Side-chain swaps in a nanobody against a Zixibacteria sorting domain protein

A site made largely of β-strands poses two chemical problems at once. Its exposed backbone groups need hydrogen-bond partners in the proper geometry, and its side chains, here a mixture of hydrophobic, small polar and acidic groups, need neighbours of suitable shape and polarity. The target in this case was a secretion system C-terminal sorting domain-containing protein from a candidate division Zixibacteria bacterium, and the binder was a nanobody. All structures and outcomes below were predicted by computer, and none was checked by experiment.

Target sequence: MDSFLNTLNAQTTISYSLPKASLVTIDIYDLLGRKLETLVESNQEAGCYSVVWDAKDRSSGIYLCRIKAGEMSISRKMVLLK

Starting nanobody: QVQLVESGGGLVQVGGSLRLSCVVSGSTFSGAEIGWYRQAPGKRREMVADIGRGGALLYAGSVKGRFTISRDNAKKTSYLQMNNVKPEDTGVYYCRLVSGGDYWGQGTQVTVSS

Predicted starting complex, target first:
Amino acid sequence: MDSFLNTLNAQTTISYSLPKASLVTIDIYDLLGRKLETLVESNQEAGCYSVVWDAKDRSSGIYLCRIKAGEMSISRKMVLLK
Amino acid sequence: QVQLVESGGGLVQVGGSLRLSCVVSGSTFSGAEIGWYRQAPGKRREMVADIGRGGALLYAGSVKGRFTISRDNAKKTSYLQMNNVKPEDTGVYYCRLVSGGDYWGQGTQVTVSS
């Protein structure tokens, strides 16, 4: 599973690729570990995907994105600038 | 009782644009997940774009930058704006609603020609 982030203004793009069909969950957390929202929760076929998070109602700052696909999990920091 | 009615499909030239609409009735629309899938001849139905419950936009990599999904909650309608279309975009496009259940429209044909 590969992923990368692109953050600009109140939107951020999370790109990832799946080598095989997986149940994908993408969650956003604050720095205290509280889950703020779930962006994706669905079965996805192998392929490439992009998620755009529109964080209009969130304060500027640092957030954590957790991507789970089957057994694999990866977390990335995201910086929201407003 | 829940109905999803797609429209806007048809013939479009390579590089052209087309806007699909999906009108939802009989279900709560605001805050529900709404998405677009497509199926080309001989291929599996694949996700094209989706708006999650929280408003996050999900795109298949093959359409990122060319297609835009949106919604109008007042009209209970989702749109798929297809720009710079390619032959591989040809297929039947389905609207999907997840709102207390998993609901699908009957689909609208999009054919990209040179």
């Amino acid at each position: 599973m590969d992923s990368f982030l692109n953050t600009l203004n109140a939107q951020t793009t999370i790109s990832y690729s799946l080598p095989k069909a997986s149940l994908v969950t993408i969650d956003i957390y604050d720095l205290l570990g509280r889950k703020l929202e779930t962006l994706v929760e669905s079965n996805q076929e192998a392929g490439c995907y992009s998620v755009v998070w529109d964080a209009k109602d969130r304060s500027s700052g640092i957030y954590l994105c957790r991507i789970k696909a089957g057994e694999m999990s990866i977390s990335r920091k995201m910086v929201l600038l407003k | 009782q829940v109905q999803l009615v797609e429209s806007g499909g048809g013939l479009v030239q390579v590089g052209g644009s087309l806007r699909l609409s999906c009108v939802v009735s009989g279900s709560t629309f605001s805050g529900a997940e709404i998405g677009w899938y497509r199926q080309a001849p001989g291929k599996r139905r694949e996700m094209v774009a989706d708006i999650g419950r929280g408003g996050a936009l999900l795109y298949a990599g093959s359409v990122k930058g060319r297609f835009t999904i949106s919604r109008d909650n007042a009209k209970k309608t989702s749109y798929l704006q297809m720009n710079n279309v390619k032959p591989e975009d040809t297929g039947v496009y389905y609207c999907r609603l997840v709102s207390g259940g998993d609901y699908w429209g009957q689909g609208t044909q999009v054919t990209v020609s040179s």

Residues were numbered sequentially along each chain, not by an antibody convention. In the starting model, binder Leu57 and Tyr59 in CDR2 and Gly61 in the framework formed backbone hydrogen bonds with target Val52, Ser50 and Cys48, respectively, as paired strands do. Binder Ala56 rested against target Leu39, binder Leu58 against target Val40 and Tyr49, and binder Tyr59 against target Val52. From the binder's framework, Met47 touched target Tyr49, Lys64 lay against target Ser50, and Arg44 formed a salt bridge with target Glu45.

Each variant was made from, and compared with, the best design up to that point, called the parent sequence. All swaps were in the binder.

Variant 1. The model's output for L57M was essentially unaltered binding to the target. Methionine kept the backbone hydrogen bond to target Val52 and added packing against that residue, while binder Leu58 lost its contact with target Val40. A flexible hydrophobic chain of about leucine's size appeared acceptable here, but it brought no clear gain, and Leu57 stayed.

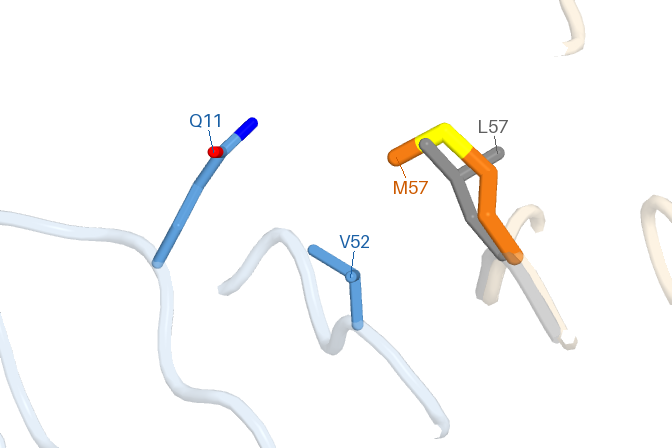
L57M near target Gln11 and Val52, with the old side chain in gray, the new one in orange and target residues in blue. Throughout, dashed lines are the polar contacts of just the one model drawn; the text counts only contacts that most of the models share.

Variant 2. With L57R+Y59S in place, the binder was predicted to bind worse. The old residues had supplied backbone bonds to target Val52 and Ser50, whereas the new ones could not be placed reliably. Introducing a charge and removing an aromatic ring may each have disfavoured the hydrophobic surroundings of target Val52, but their effects could not be separated. Neither swap was kept.

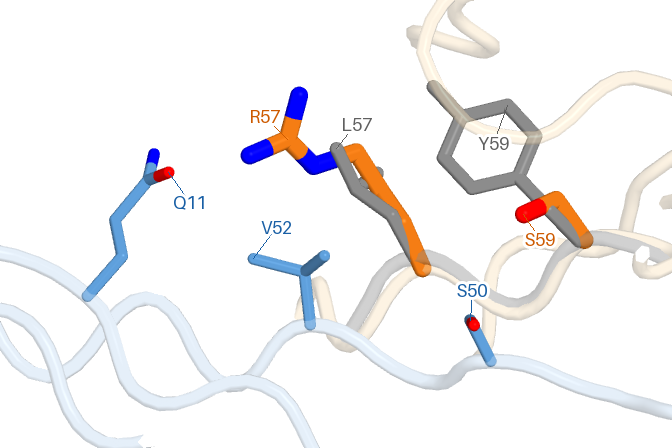
L57R+Y59S with target Gln11, Ser50 and Val52.

Variant 3. Relative to the parent sequence, G52F was predicted to benefit binding. Glycine had made no lasting contact, while the phenylalanine ring lay against target Val40 and Ser42. Binder Leu58 gave up its own contact with that valine. The ring probably covered nonpolar surface that glycine, having no side chain, could not reach. G52F was carried forward.

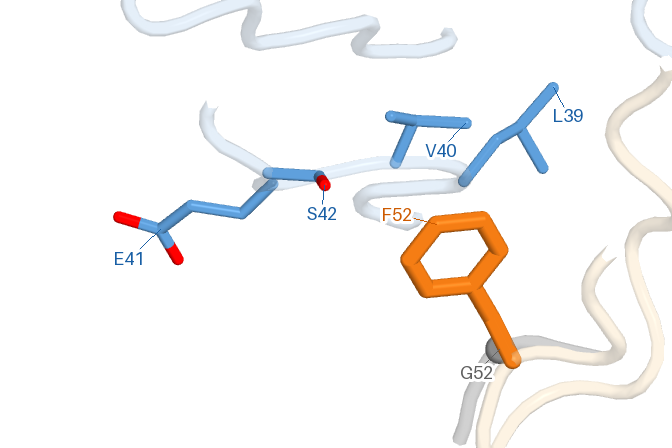
G52F with target Leu39, Val40, Glu41 and Ser42.

Variant 4. For F52N+L58A, the model indicated severely impaired binding. Binder Phe52 had covered target Val40 and Ser42, and binder Leu58 had met target Tyr49; after the swaps, no dependable arrangement emerged. Losing two substantial hydrophobic side chains was a plausible cause, although the share of each was unknown. The parent sequence was retained.

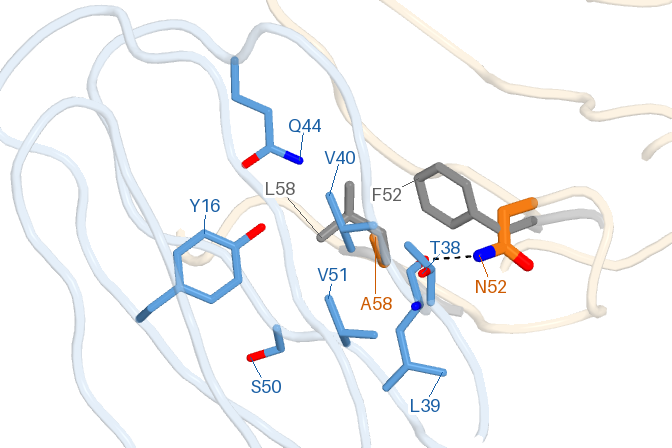
F52N+L58A with nearby target residues, including Tyr16, Val40, Gln44 and Val51.

Variant 5. With Y59I in place, the binder was expected to bind better. Isoleucine preserved the backbone bond to target Ser50 but lost tyrosine's packing against target Val52. The new contacts arose elsewhere: binder Leu58 reached target Val51, binder Ala60 met target Tyr49, and binder Lys64 formed a hydrogen bond with target Ser50. The smaller, β-branched residue, a type well suited to strands, may have let its neighbours settle closer. Y59I joined the parent sequence.

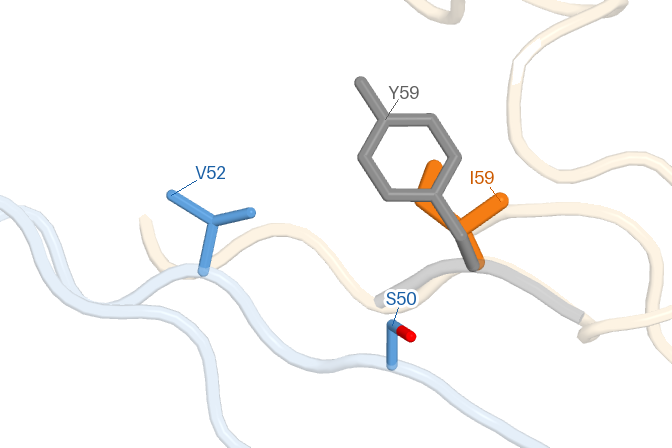
Y59I with target Ser50 and Val52.

Variant 6. F52E was computed to be strongly detrimental relative to the parent sequence. The ring that had covered target Val40 and Ser42 was gone, and the model found no reliable placement for the variant. A carboxylate is costly to strip of water beside a valine, and nearby target Glu41 may also have repelled it. Phe52 stayed.

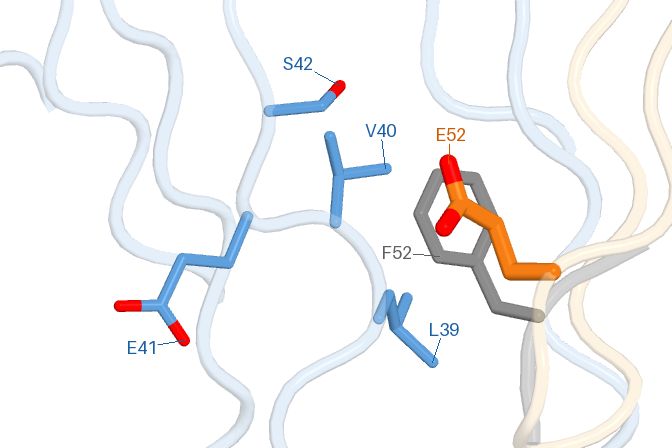
F52E with target Leu39, Val40, Glu41 and Ser42.

Variant 7. The model's output for L57F was greatly impaired binding. Leucine had made a backbone bond to target Val52, but with phenylalanine the binding geometry became uncertain. Since methionine had been tolerated, the difficulty may have been the bulk and rigidity of a ring beside the paired backbones. The swap was discarded.

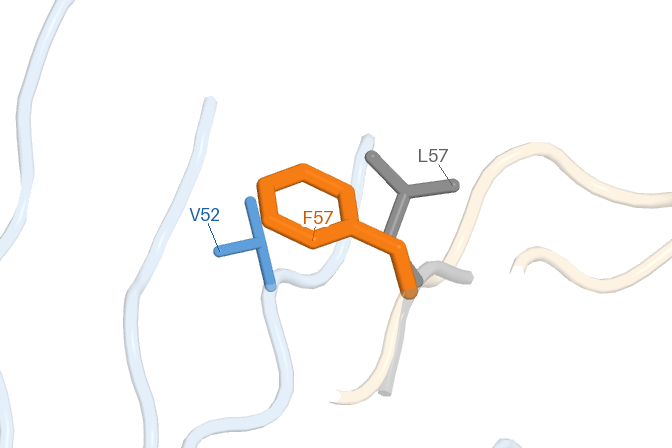
L57F beside target Val52.

Variant 8. With L57Y in place, the binder was predicted to bind far worse. Again, no trustworthy arrangement replaced the one in which leucine bonded to target Val52. Adding a hydroxyl to the ring offered no rescue, which supported the inference that an aromatic shape fitted this position poorly. Leu57 remained.

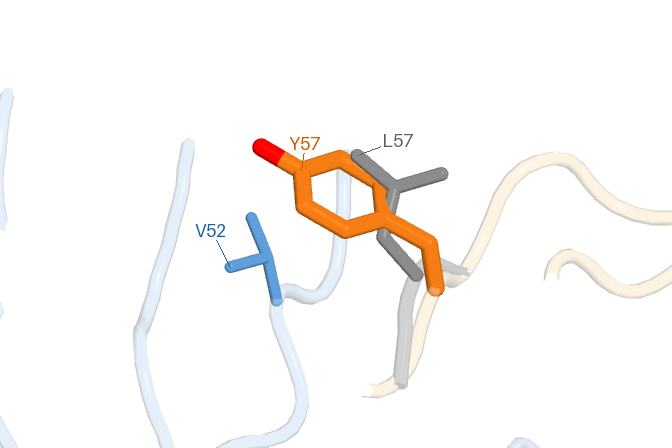
L57Y beside target Val52.

Variant 9. Compared with the parent sequence, L58I+I59V was expected to be highly detrimental to binding. Binder Leu58 had touched target Tyr49 and Val51, and binder Ile59 had bonded to the backbone of target Ser50; their replacements could not be positioned with confidence. Both swaps preserved hydrophobic character, suggesting a problem of shape, but this variant alone could not locate it. Both were dropped.

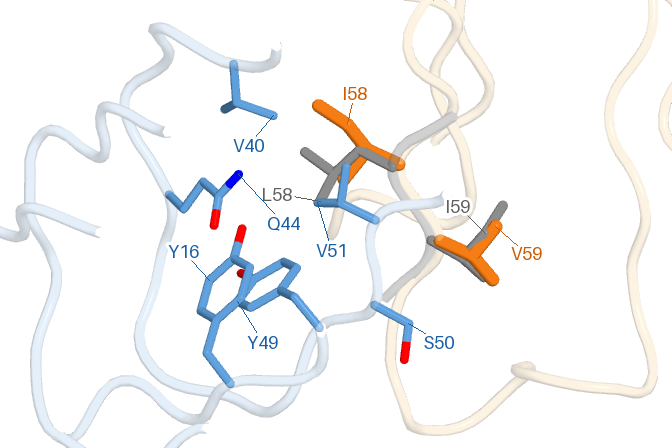
L58I+I59V with nearby target residues, including Val40, Tyr49, Ser50 and Val51.

Variant 10. For L58I alone, the model indicated sharply impaired binding. Isoleucine kept the contact with target Val51 and gained target Val40, but lost target Tyr49. Binder Phe52 also picked up contacts with target Leu39 and Glu41, so added contacts did not guarantee a better design. Moving the side-chain branch next to the backbone was enough to do the damage, perhaps by withdrawing it from the tyrosine. Leu58 was retained.

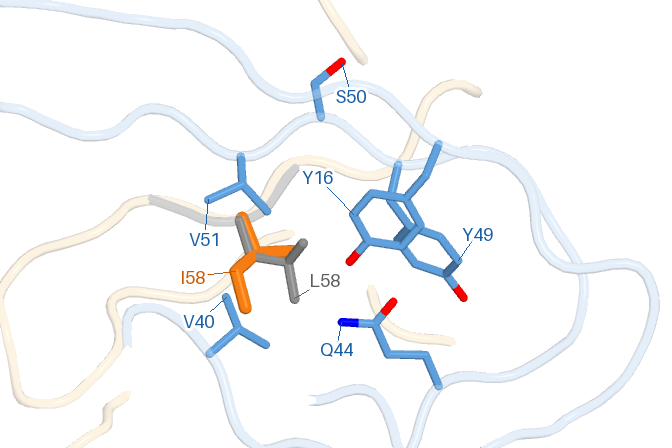
L58I with nearby target residues, including Val40, Gln44, Tyr49 and Val51.

Variant 11. With E33Q in place, the binder was predicted to bind better. Neither residue at this CDR1 position made a persistent contact with the target. Elsewhere, binder Leu58 lost target Val51 and binder Ala60 lost target Tyr49, so the contacts did not explain the gain. Removing a negative charge might have eased the approach to a site bearing acidic residues. E33Q was carried forward.

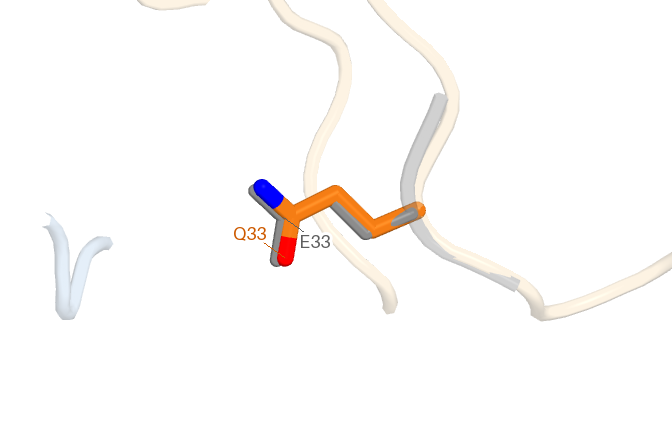
E33Q, with no target residue near enough to be drawn.

Variant 12. The reversal I59Y was computed to be roughly neutral for binding relative to the parent sequence. Tyrosine kept the backbone bond to target Ser50 and recovered its packing against target Val52, while binder Lys64 lost its hydrogen bond to target Ser50. These changes may have offset each other, and isoleucine's earlier advantage seemed to depend on the surrounding sequence. Ile59 stayed.

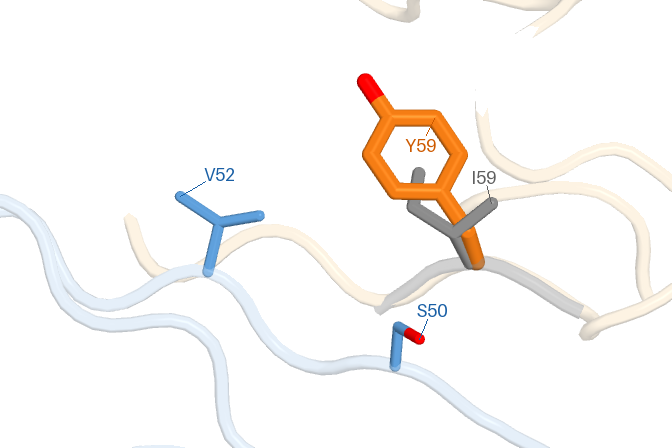
I59Y with target Ser50 and Val52.

Variant 13. The model's output for F52L was much weaker binding. Leucine still reached target Val40 but no longer touched target Ser42. Hydrophobicity alone was evidently insufficient, and the short, forked side chain may have fitted this surface less well than the flat ring. The swap was not kept.

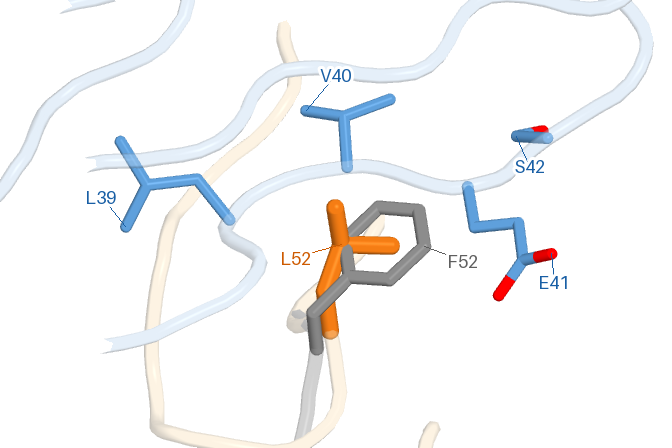
F52L with target Leu39, Val40, Glu41 and Ser42.

Variant 14. With A32K+F52M in place, the binder was expected to bind better. Position 32, in CDR1, had no stable target contact before or after. Methionine touched target Val40 and lost target Ser42, just as leucine had, so the contacts did not explain the opposite outcomes. Its unbranched chain may have fitted better, or the lysine may have attracted the site's acidic groups from a distance. Neither swap was tested alone, and both entered the parent sequence.

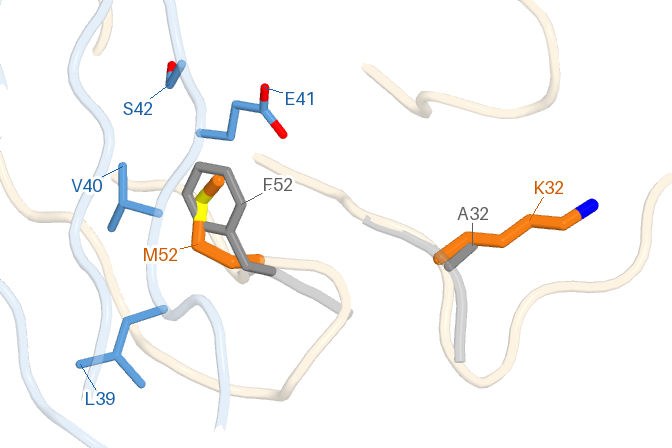
A32K+F52M with target Leu39, Val40, Glu41 and Ser42.

Variant 15. Relative to the parent sequence, L57G was predicted to be very detrimental to binding. By this stage, binder Leu57 both bonded to the backbone of target Val52 and packed against it. Glycine only grazed target Ser50, Val51 and Val52. Binder Ile59 gained packing against target Ser50, but binder Leu58 lost a contact it had acquired with target Gln44. Glycine's flexibility and missing side chain probably loosened the strand pairing. Leu57 was retained.

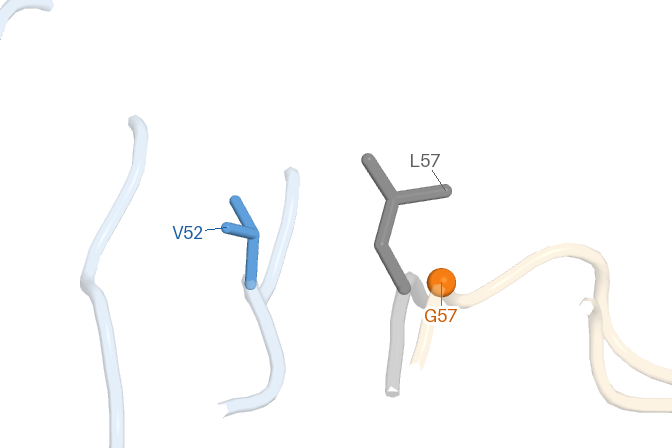
L57G beside target Val52.

Variant 16. For L57N+I59M, the model indicated impaired binding. Asparagine lost leucine's backbone bond and packing at target Val52, making only glancing contact with that strand, while methionine maintained the backbone bond to target Ser50. Binder Leu58 also lost target Gln44, and binder Lys64 lost its hydrogen bond to target Ser50. A short polar residue may have suited position 57 poorly, but either swap could have contributed. Both were discarded.

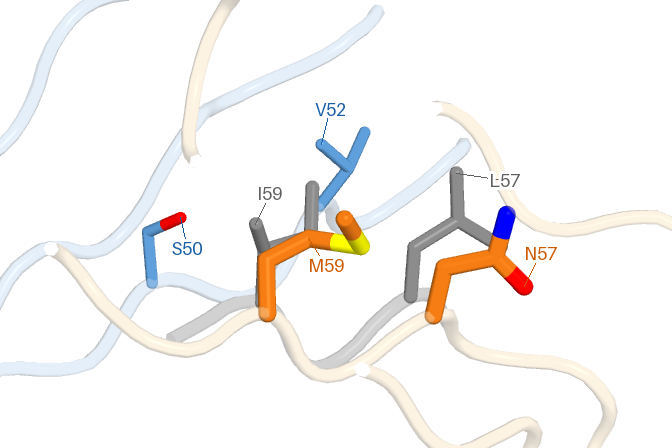
L57N+I59M with target Ser50 and Val52.

Variant 17. With R53K in place, the binder was predicted to bind about the same. Although this position lay in CDR2, neither residue engaged the target consistently. Exchanging one positive side chain for another presumably changed little that the target could sense. Arg53 stayed.

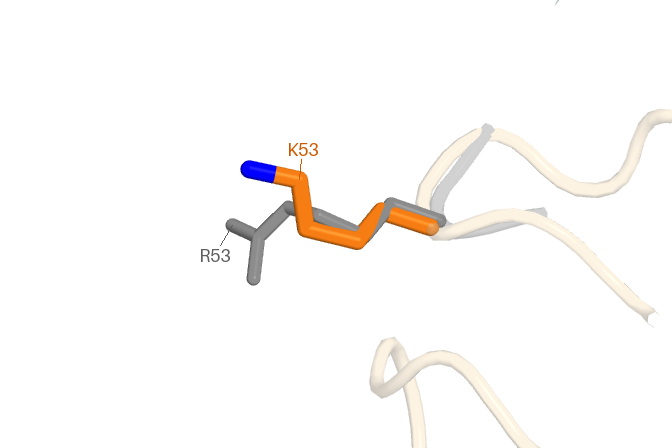
R53K, with no target residue near enough to be drawn.

Variant 18. G55R was computed to be detrimental to binding relative to the parent sequence. This CDR2 glycine had only brushed target Asp54, whereas arginine formed a salt bridge with target Asp57. The new contact did not account for the loss. An exposed ion pair often yields little energy, and glycine may have allowed a backbone turn that arginine strained. Gly55 was kept.

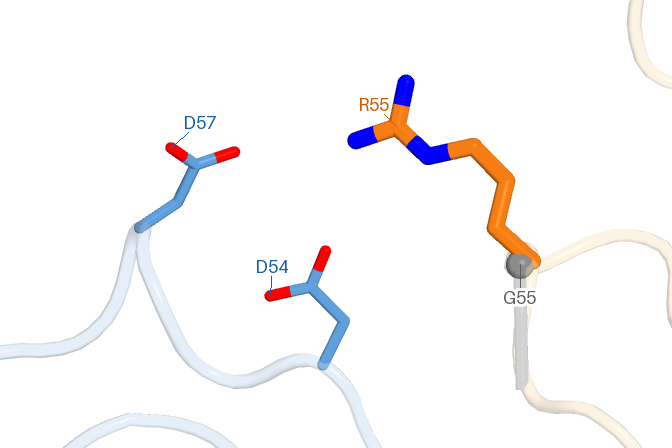
G55R with target Asp54 and Asp57.

The best design overall was variant 14, which carried A32K+E33Q+G52M+Y59I relative to the starting nanobody. It was predicted to bind far better than the start, and its interface was modelled with confidence.

Final sequence: QVQLVESGGGLVQVGGSLRLSCVVSGSTFSGKQIGWYRQAPGKRREMVADIMRGGALLIAGSVKGRFTISRDNAKKTSYLQMNNVKPEDTGVYYCRLVSGGDYWGQGTQVTVSS

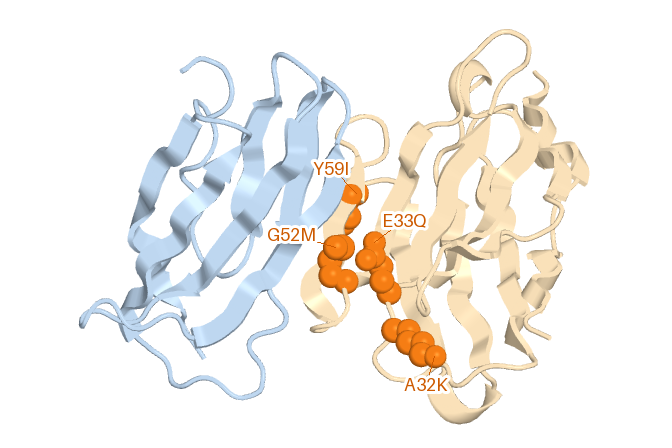
The final complex, with the target in pale blue, the binder in pale orange and the side chains that differ from the start as orange spheres.

Taken together, the predictions favoured a binder whose backbone at positions 57, 59 and 61 paired with target Val52, Ser50 and Cys48. Hydrophobic binder side chains surrounded this pairing: Met47 met target Tyr49, Leu58 met target Tyr49 and Gln44, Met52 covered target Val40, and Ala56 touched target Leu39. Binder Lys64 added hydrogen bonds to target Ser15 and Ser50.

Shape appeared to matter alongside hydrophobicity. At binder position 57, the predictions favoured leucine or methionine and strongly disfavoured phenylalanine, tyrosine and glycine; arginine and asparagine fared poorly too, though only tested with other swaps. At 58 they favoured leucine even over its isomer isoleucine, while 59 accepted isoleucine or tyrosine, with isoleucine ahead in one background. Position 52 did well with phenylalanine, or with methionine accompanied by Lys32, and badly with glutamate or leucine. Away from the main contacts, the predictions favoured glutamine over glutamate at 33, and glycine at 55 over an arginine, even one that made a salt bridge.